Mutations in a nanobody designed against Imm1

The nanobody covered a loop and a stretch near the C-terminus of the bacterial immunity protein Imm1, a surface mixing charged and nonpolar side chains with exposed backbone. All structures and outcomes here came from prediction, and none from experiment.

Target sequence: MIQLPIYEEFAHWLDDLLENNEMPEETQAYCFNLYEESDEDHIYGVQLVAAGEFDPGDKEGEWACEEVWSSGENIFTVDTSDEDDTGWSHAQELFREMAEEYLRNGKYADVIKGAKGIAMGFVDGDLEIIG

Starting nanobody: EVQLVESGGGLVQAGGSLRLSCAASGFTLSDYINTWYRQAPGKEREWVAAILLSGSLVYADSVKGRFTISRDNSKNTVYLQMNSLKPEDTAVYYCNVWDGYLGRGLEDYWGQGTQVTVSS

Backbone model:
Amino acid sequence: MIQLPIYEEFAHWLDDLLENNEMPEETQAYCFNLYEESDEDHIYGVQLVAAGEFDPGDKEGEWACEEVWSSGENIFTVDTSDEDDTGWSHAQELFREMAEEYLRNGKYADVIKGAKGIAMGFVDGDLEIIG
Amino acid sequence: EVQLVESGGGLVQAGGSLRLSCAASGFTLSDYINTWYRQAPGKEREWVAAILLSGSLVYADSVKGRFTISRDNSKNTVYLQMNSLKPEDTAVYYCNVWDGYLGRGLEDYWGQGTQVTVSS
């Protein structure tokens, strides 16, 4: 188990989301949508989205746009300015590690793993399937 | 060279079973998402079953409980066990592998397809 101080904050954020919101029954996939709040300020965020479709045959990923629920303006942010690597690529790796750790040990991991698929990536870039 | 070779298709009576195989060479199946697709005459190609990078197995609703996808890494081969076959399962079945990146930059490979015909 990876122990990161920021992971505990991420997990509490995600616990709160999943505890206080009922995911639609039509949910087929979850997406961790990443945002660059300010690249020069090294602030990055993640929004959780539930998609009503999962289609591993649709490699353009249009199924990820079939949003049936989202965390909306409730996003989790990290500030990488005190780290050796402050760029978006490192932020993406950090969020991936935190999401994967949550899937292994998170309080409501079974809710997310109940979907057919899980994707992650920056919204202005390419998403990838992680689970 | 990179190849995917499907086999195991044929003619079968309704209620019967077939096992499709897709042998890969030139790359390792477990580095990719492995997907079976099918295309019936006059219809668009549709996914049937997949093995995700995590190892998770997913199925289209129309085949869930009847079809089983599996992989033998020592033979670099993915399988589709099809039980309780129905005439509507009649299609050309395709093996596909894919790196999981959506949109630009994706890398995928397709087999030639194998015909499955289910008679009533």

Numbering ran sequentially along each chain, not by an antibody scheme. All mutations were in the binder, and each mutant was built from and compared with the baseline, the best design up to that point.

G103N added a side chain to a CDR3 glycine whose backbone hydrogen-bonded to that of target Lys59. Predicted binding was essentially unchanged, and the mutation was not kept. Asn103 preserved the bond and touched target Glu60, apparently to little benefit.

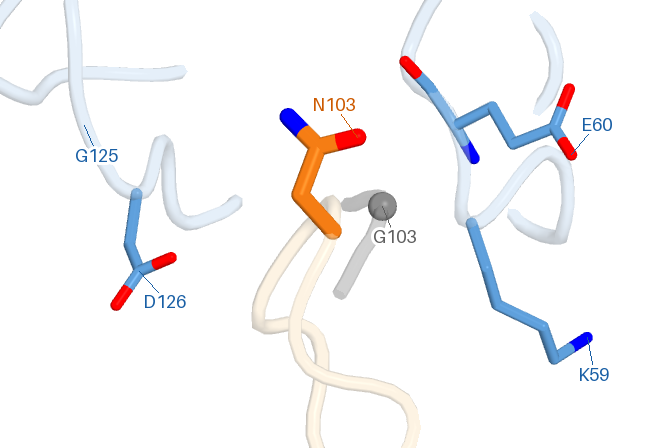
G103N near target Lys59, Glu60 and Asp126, with the old residue in gray, the new in orange and the target in blue. Throughout, dashed lines are the polar contacts of just the one model drawn; the description keeps to bonds found in a majority of the models.

L53I+S54V+G100L altered CDR2 residues that grazed target Ile129 and Gly131, respectively, and a CDR3 glycine that shared a backbone hydrogen bond with Ile129. The mutant was expected to be a weaker binder and was dropped. It could not be placed reliably on the target, so the cause remained unclear.

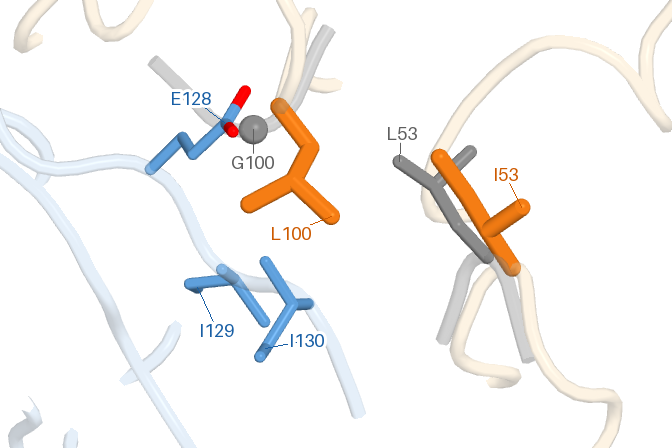
G100L and L53I, overlaid on the earlier pose, beside target Glu128, Ile129 and Ile130.

I33L+G100Y+L102Y changed the same glycine and CDR1 Ile33, which lay against target Ile129. It also replaced Leu102, which touched target Lys59, Gly61, Trp63 and Leu127 and bonded to the Leu127 backbone. The set was computed to be unfavorable and was discarded. Its pose was uncertain, though the tyrosines may have crowded the CDR3 interface.

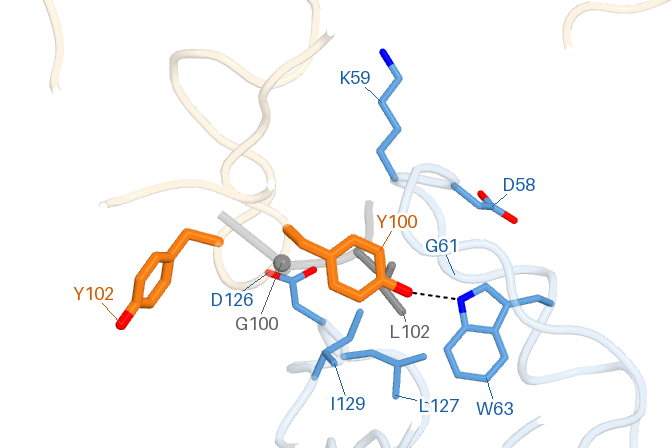
G100Y and L102Y with target residues including Lys59, Trp63, Leu127 and Ile129.

S56R replaced a CDR2 serine that had no consistent contact with the target. Predicted binding was stronger, and this mutant became the baseline. Arg56 hydrogen-bonded to the backbone of target Lys113 and Ala115, while framework Tyr37 gained contact with target Asp55. Arginine's long, donor-rich side chain probably reached carbonyl oxygens that serine could not.

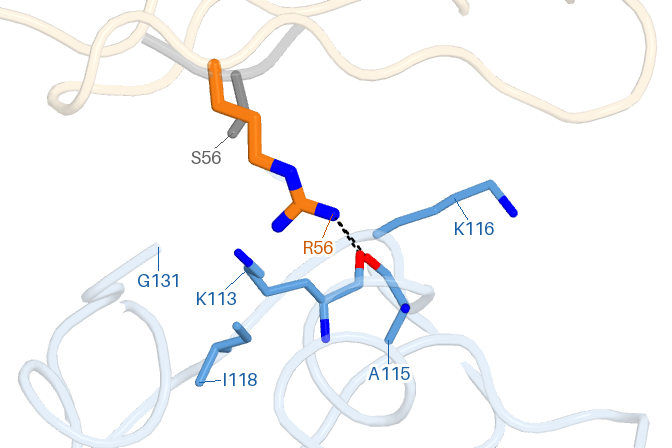
S56R beside target Lys113, Ala115 and Lys116.

Y101L+G103Y+G105L fell within CDR3, where Tyr101 rested on target Glu128, Gly103 bonded to the target Lys59 backbone, and Gly105 brushed Lys59. This was expected to be a weaker binder and was not retained. No dependable pose emerged; replacing both glycines with bulky residues might have hindered the loop's turn.

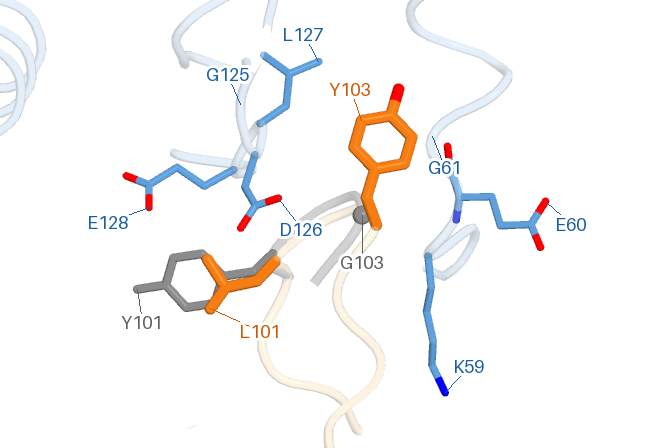
G103Y and Y101L near target Lys59, Glu60, Asp126 and Glu128.

L52V+L102F shortened a CDR2 leucine in marginal contact with target Pro56, Lys116 and Gly131, and enlarged the leucine lying against target Gly61, Trp63 and Leu127. Predicted binding was weaker, so the baseline stood. The binder's placement was again uncertain. A ring at binder position 102 was a possible cause, but L52V could also have contributed.

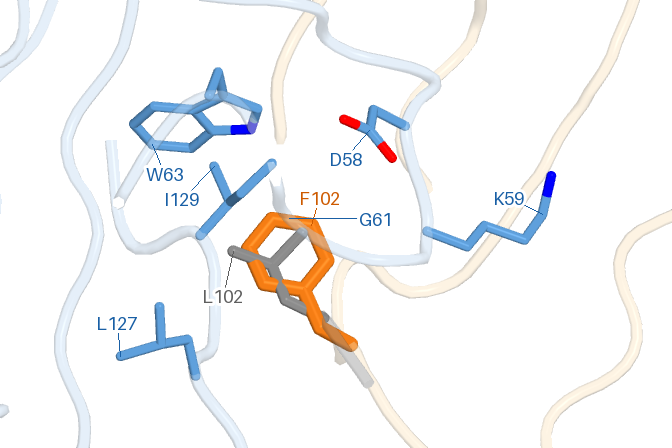
L102F among target Lys59, Gly61, Trp63, Leu127 and Ile129.

G100P+Y101L replaced the glycine bonded to the target Ile129 backbone and the tyrosine resting on target Glu128. The pair was computed to be favorable and was carried forward. Pro100 leaned against Ile129 without the earlier hydrogen bond, Leu101 only skimmed Glu128, and binder Leu102 lost contact with target Gly61 and Trp63. These contacts hardly explained the gain, although proline may have stiffened the loop in a suitable shape.

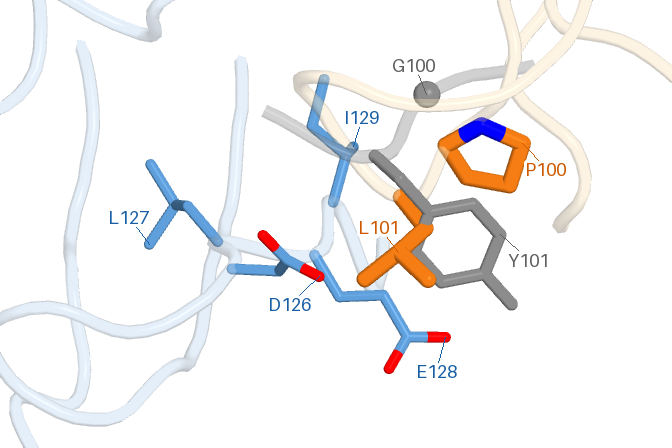
G100P and Y101L along target Asp126 to Ile129.

S54E+P100T+R104G removed that proline from against target Ile129, along with a serine lacking any stable contact and an arginine at the edge of target Asp126. Predicted binding was weaker, and the mutations were rejected. Thr100 formed a backbone bond with Ile129, while Glu54 and Gly104 made no lasting contact. Binder Leu102 regained target Trp63, but Tyr37 lost target Asp55. A looser CDR3, or added negative charge facing an acidic target, could have been responsible.

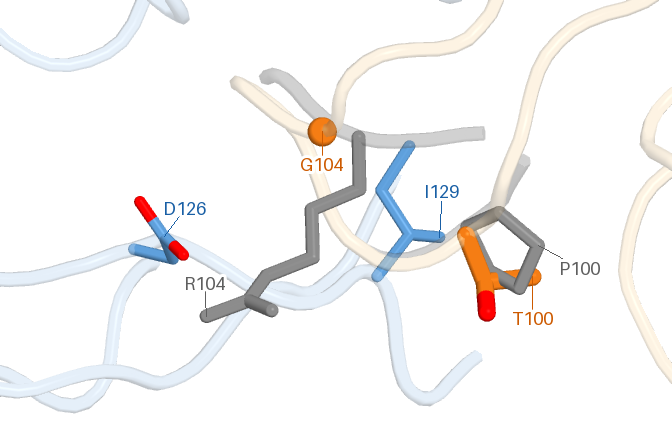
P100T and R104G with target Asp126 and Ile129.

V58I+L101F enlarged a CDR2 valine that lay against target Lys116 and the leucine that skimmed target Glu128. The mutant was expected to be a much weaker binder and was set aside. It had no trustworthy pose. Since binder position 101 had earlier accommodated tyrosine, crowding at 58 was plausible, though not tested separately.

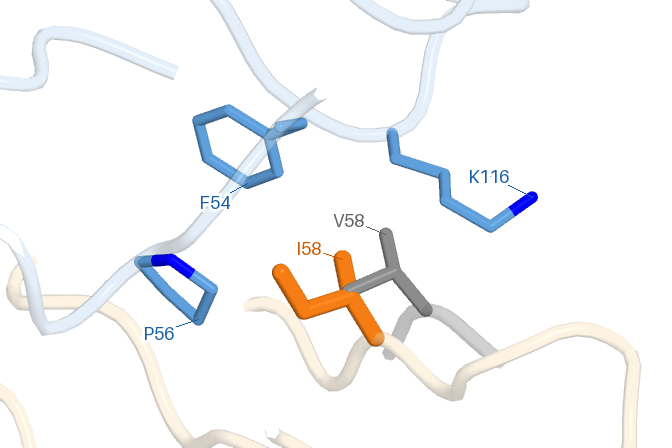
V58I near target Phe54, Pro56 and Lys116.

D108T removed a CDR3 aspartate that touched target Lys59 and formed a salt bridge with it. This was computed to be strongly unfavorable, and the baseline was kept. Thr108 made no persistent contact, suggesting that this version of the loop relied on the charge pair.

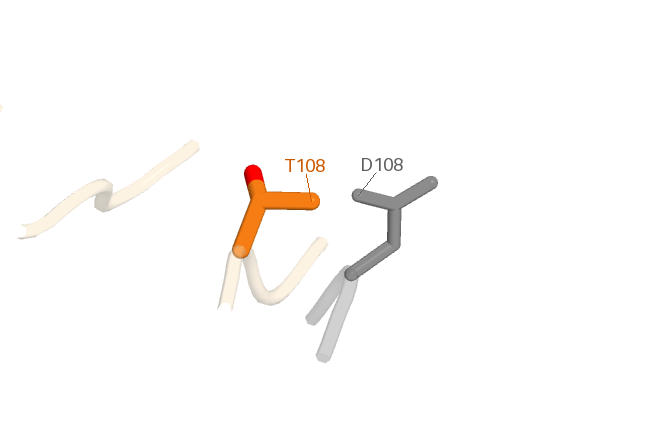
D108T, with the earlier binder overlaid on the new pose and no target residue near enough to draw.

W98S+G103K+D108T combined the same aspartate mutation with replacement of Trp98, which lay over target Gly57 and Lys59, and Gly103, by then without a regular contact. Predicted binding was stronger, and all three were adopted. Ser98 hydrogen-bonded to the backbone of target Pro56, Lys103 bonded to the Lys59 backbone and touched target Glu60, and Thr108 now met Lys59. Removing the large tryptophan may have let CDR3 settle differently around the target loop, making the aspartate dispensable. The effect of D108T evidently depended on the accompanying mutations.

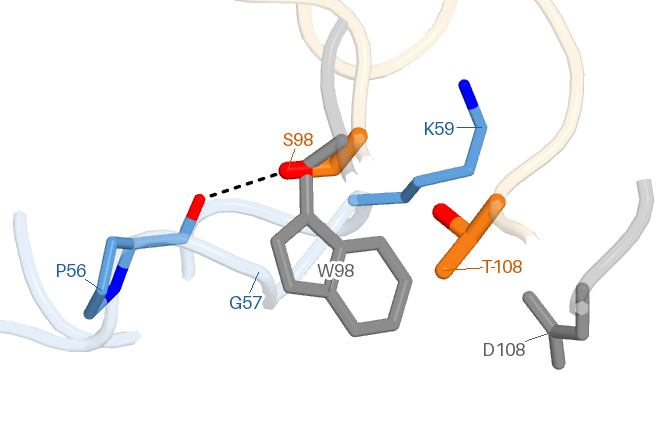
W98S and D108T beside target Pro56, Gly57 and Lys59.

S98I+L101I+T108I placed isoleucine at binder positions that had engaged the target's Pro56 backbone, Asp126 and Lys59, respectively. The combination was computed to be unfavorable and was not kept. All the isoleucines touched the target, and binder Lys103 gained a salt bridge to target Glu60. However, the hydrogen bonds from binder position 98 and from Trp47 to the target Phe54 backbone disappeared, as did the contacts of binder Ala50 with Pro56 and Pro100 with Ile129. The nonpolar side chains probably disturbed the fit more than they added to it.

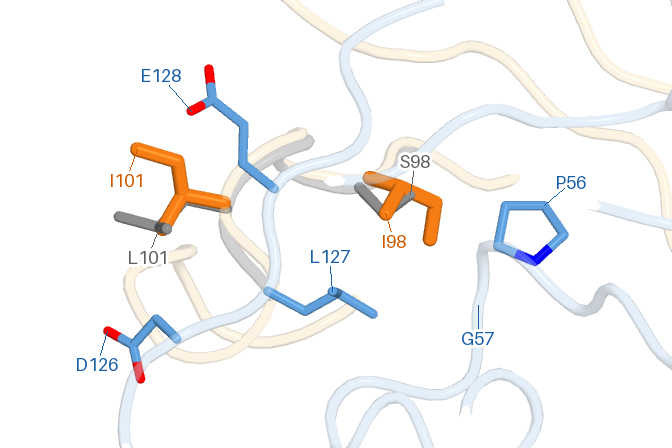
L101I and S98I with target Pro56, Gly57, Asp126 and Glu128.

S54T+L102V+L106G altered a serine grazing target Ile130 and Gly131, the leucine against target Leu127 and Ile129, and a leucine whose backbone bonded to target Lys59. The mutant was expected to be a stronger binder and became the baseline. Val102 kept its predecessor's contacts and added Lys59, while Thr54 and Gly106 touched the target only lightly. Binder Asp99 gained a salt bridge with Lys59, and Pro100 and Leu101 met target Glu128, the leucine leaving Asp126. The smaller CDR3 residues may have allowed a closer fit, but no single mutation could be credited.

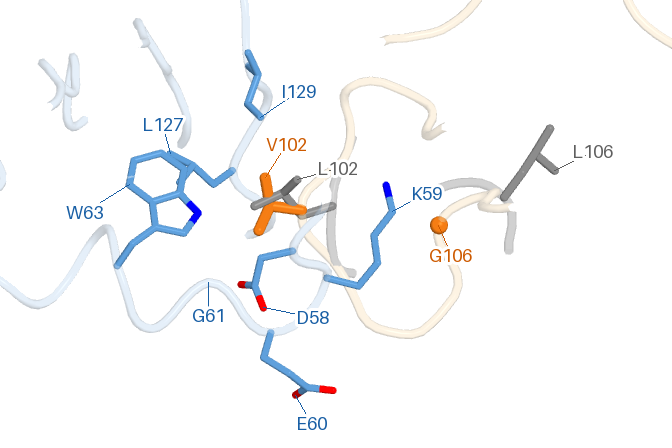
L102V and L106G near target Lys59, Trp63, Leu127 and Ile129.

R56Y replaced the arginine that hydrogen-bonded to the backbone of target Lys113, Ala115 and Lys116. Predicted binding was far weaker, so arginine stayed. Tyr56 merely brushed Lys113 and Ala115, and binder Thr35 lost contact with target Pro56. Like serine, tyrosine offered only a hydroxyl, which apparently could not stand in for the guanidinium group.

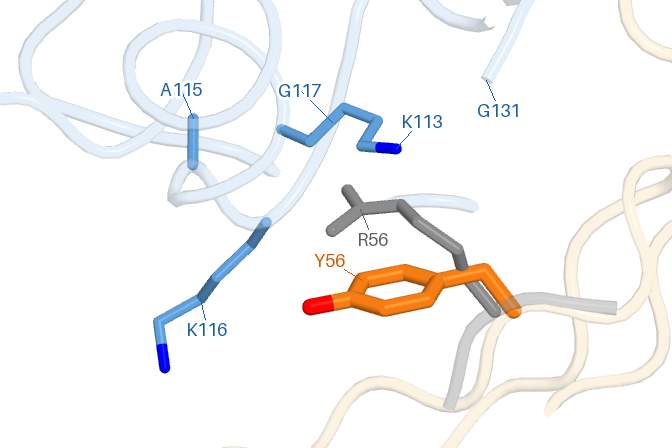
R56Y beside target Lys113, Ala115 and Lys116.

V102Y+K103N changed the valine nestled among target Lys59, Leu127 and Ile129, and the lysine then salt-bridged to target Asp126. The pair was computed to be highly unfavorable and was discarded. Tyr102 made broader contact, reaching target Trp63 and bonding to the Asp55 and Pro56 backbone. Asn103 kept the backbone bond to Lys59, and binder Arg104 took over the bridge to Asp126. However, binder Asp99 lost its bonds to Lys59, and Tyr59 its bond to target Lys116. The ring may have gained contacts by displacing more useful ones.

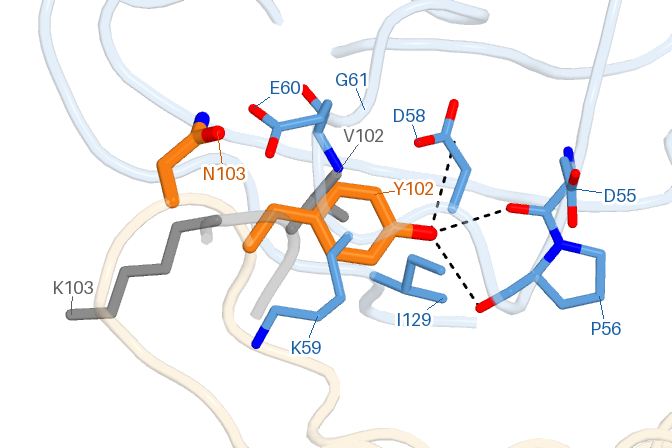
V102Y and K103N among target residues including Asp55, Pro56, Lys59 and Ile129.

The best design overall carried S54T+S56R+W98S+G100P+Y101L+L102V+G103K+L106G+D108T. It had a confidently modelled interface and was expected to be a much stronger binder than the starting nanobody.

Final nanobody: EVQLVESGGGLVQAGGSLRLSCAASGFTLSDYINTWYRQAPGKEREWVAAILLTGRLVYADSVKGRFTISRDNSKNTVYLQMNSLKPEDTAVYYCNVSDPLVKRGGETYWGQGTQVTVSS

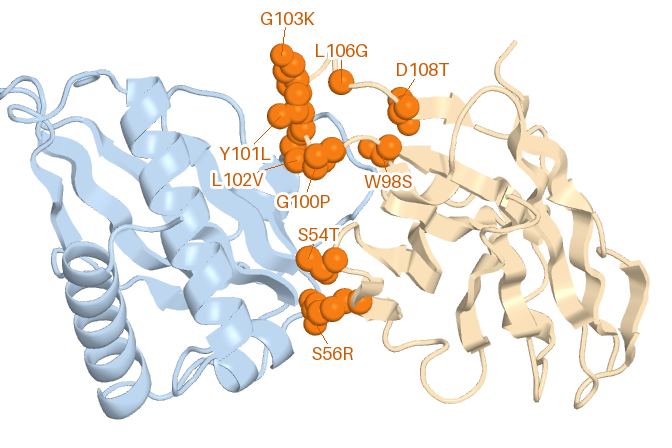
The final complex, with the target in pale blue, the binder in pale orange and side chains differing from the start as orange spheres.

The predictions favored a binder that surrounded target Lys59 with CDR3 backbone hydrogen bonds, a small polar residue at 98 and an acidic partner, finally Asp99. Along target Asp126 to Ile129, they favored backbone pairing, compact nonpolar Pro100 and Val102, and a positive Lys103 facing Asp126, although these preferences came from combined mutations. The clearest single preference was for Arg56, donating hydrogen bonds to the backbone of target Lys113, Ala115 and Lys116. Unmutated binder residues completed the interface: aromatic Tyr37 and Trp47 and small Thr35 and Ala50 covered target Asp55 and Pro56, Ile33 met Ile129, and Val58 and Asp61 held Lys116.

The predictions argued against tyrosine at binder position 56 and against removing the acidic partner of target Lys59 without other changes to the loop. Every mutant with an aromatic residue at 102, or leucine or tyrosine at 100, was also computed to be unfavorable, though always alongside other mutations.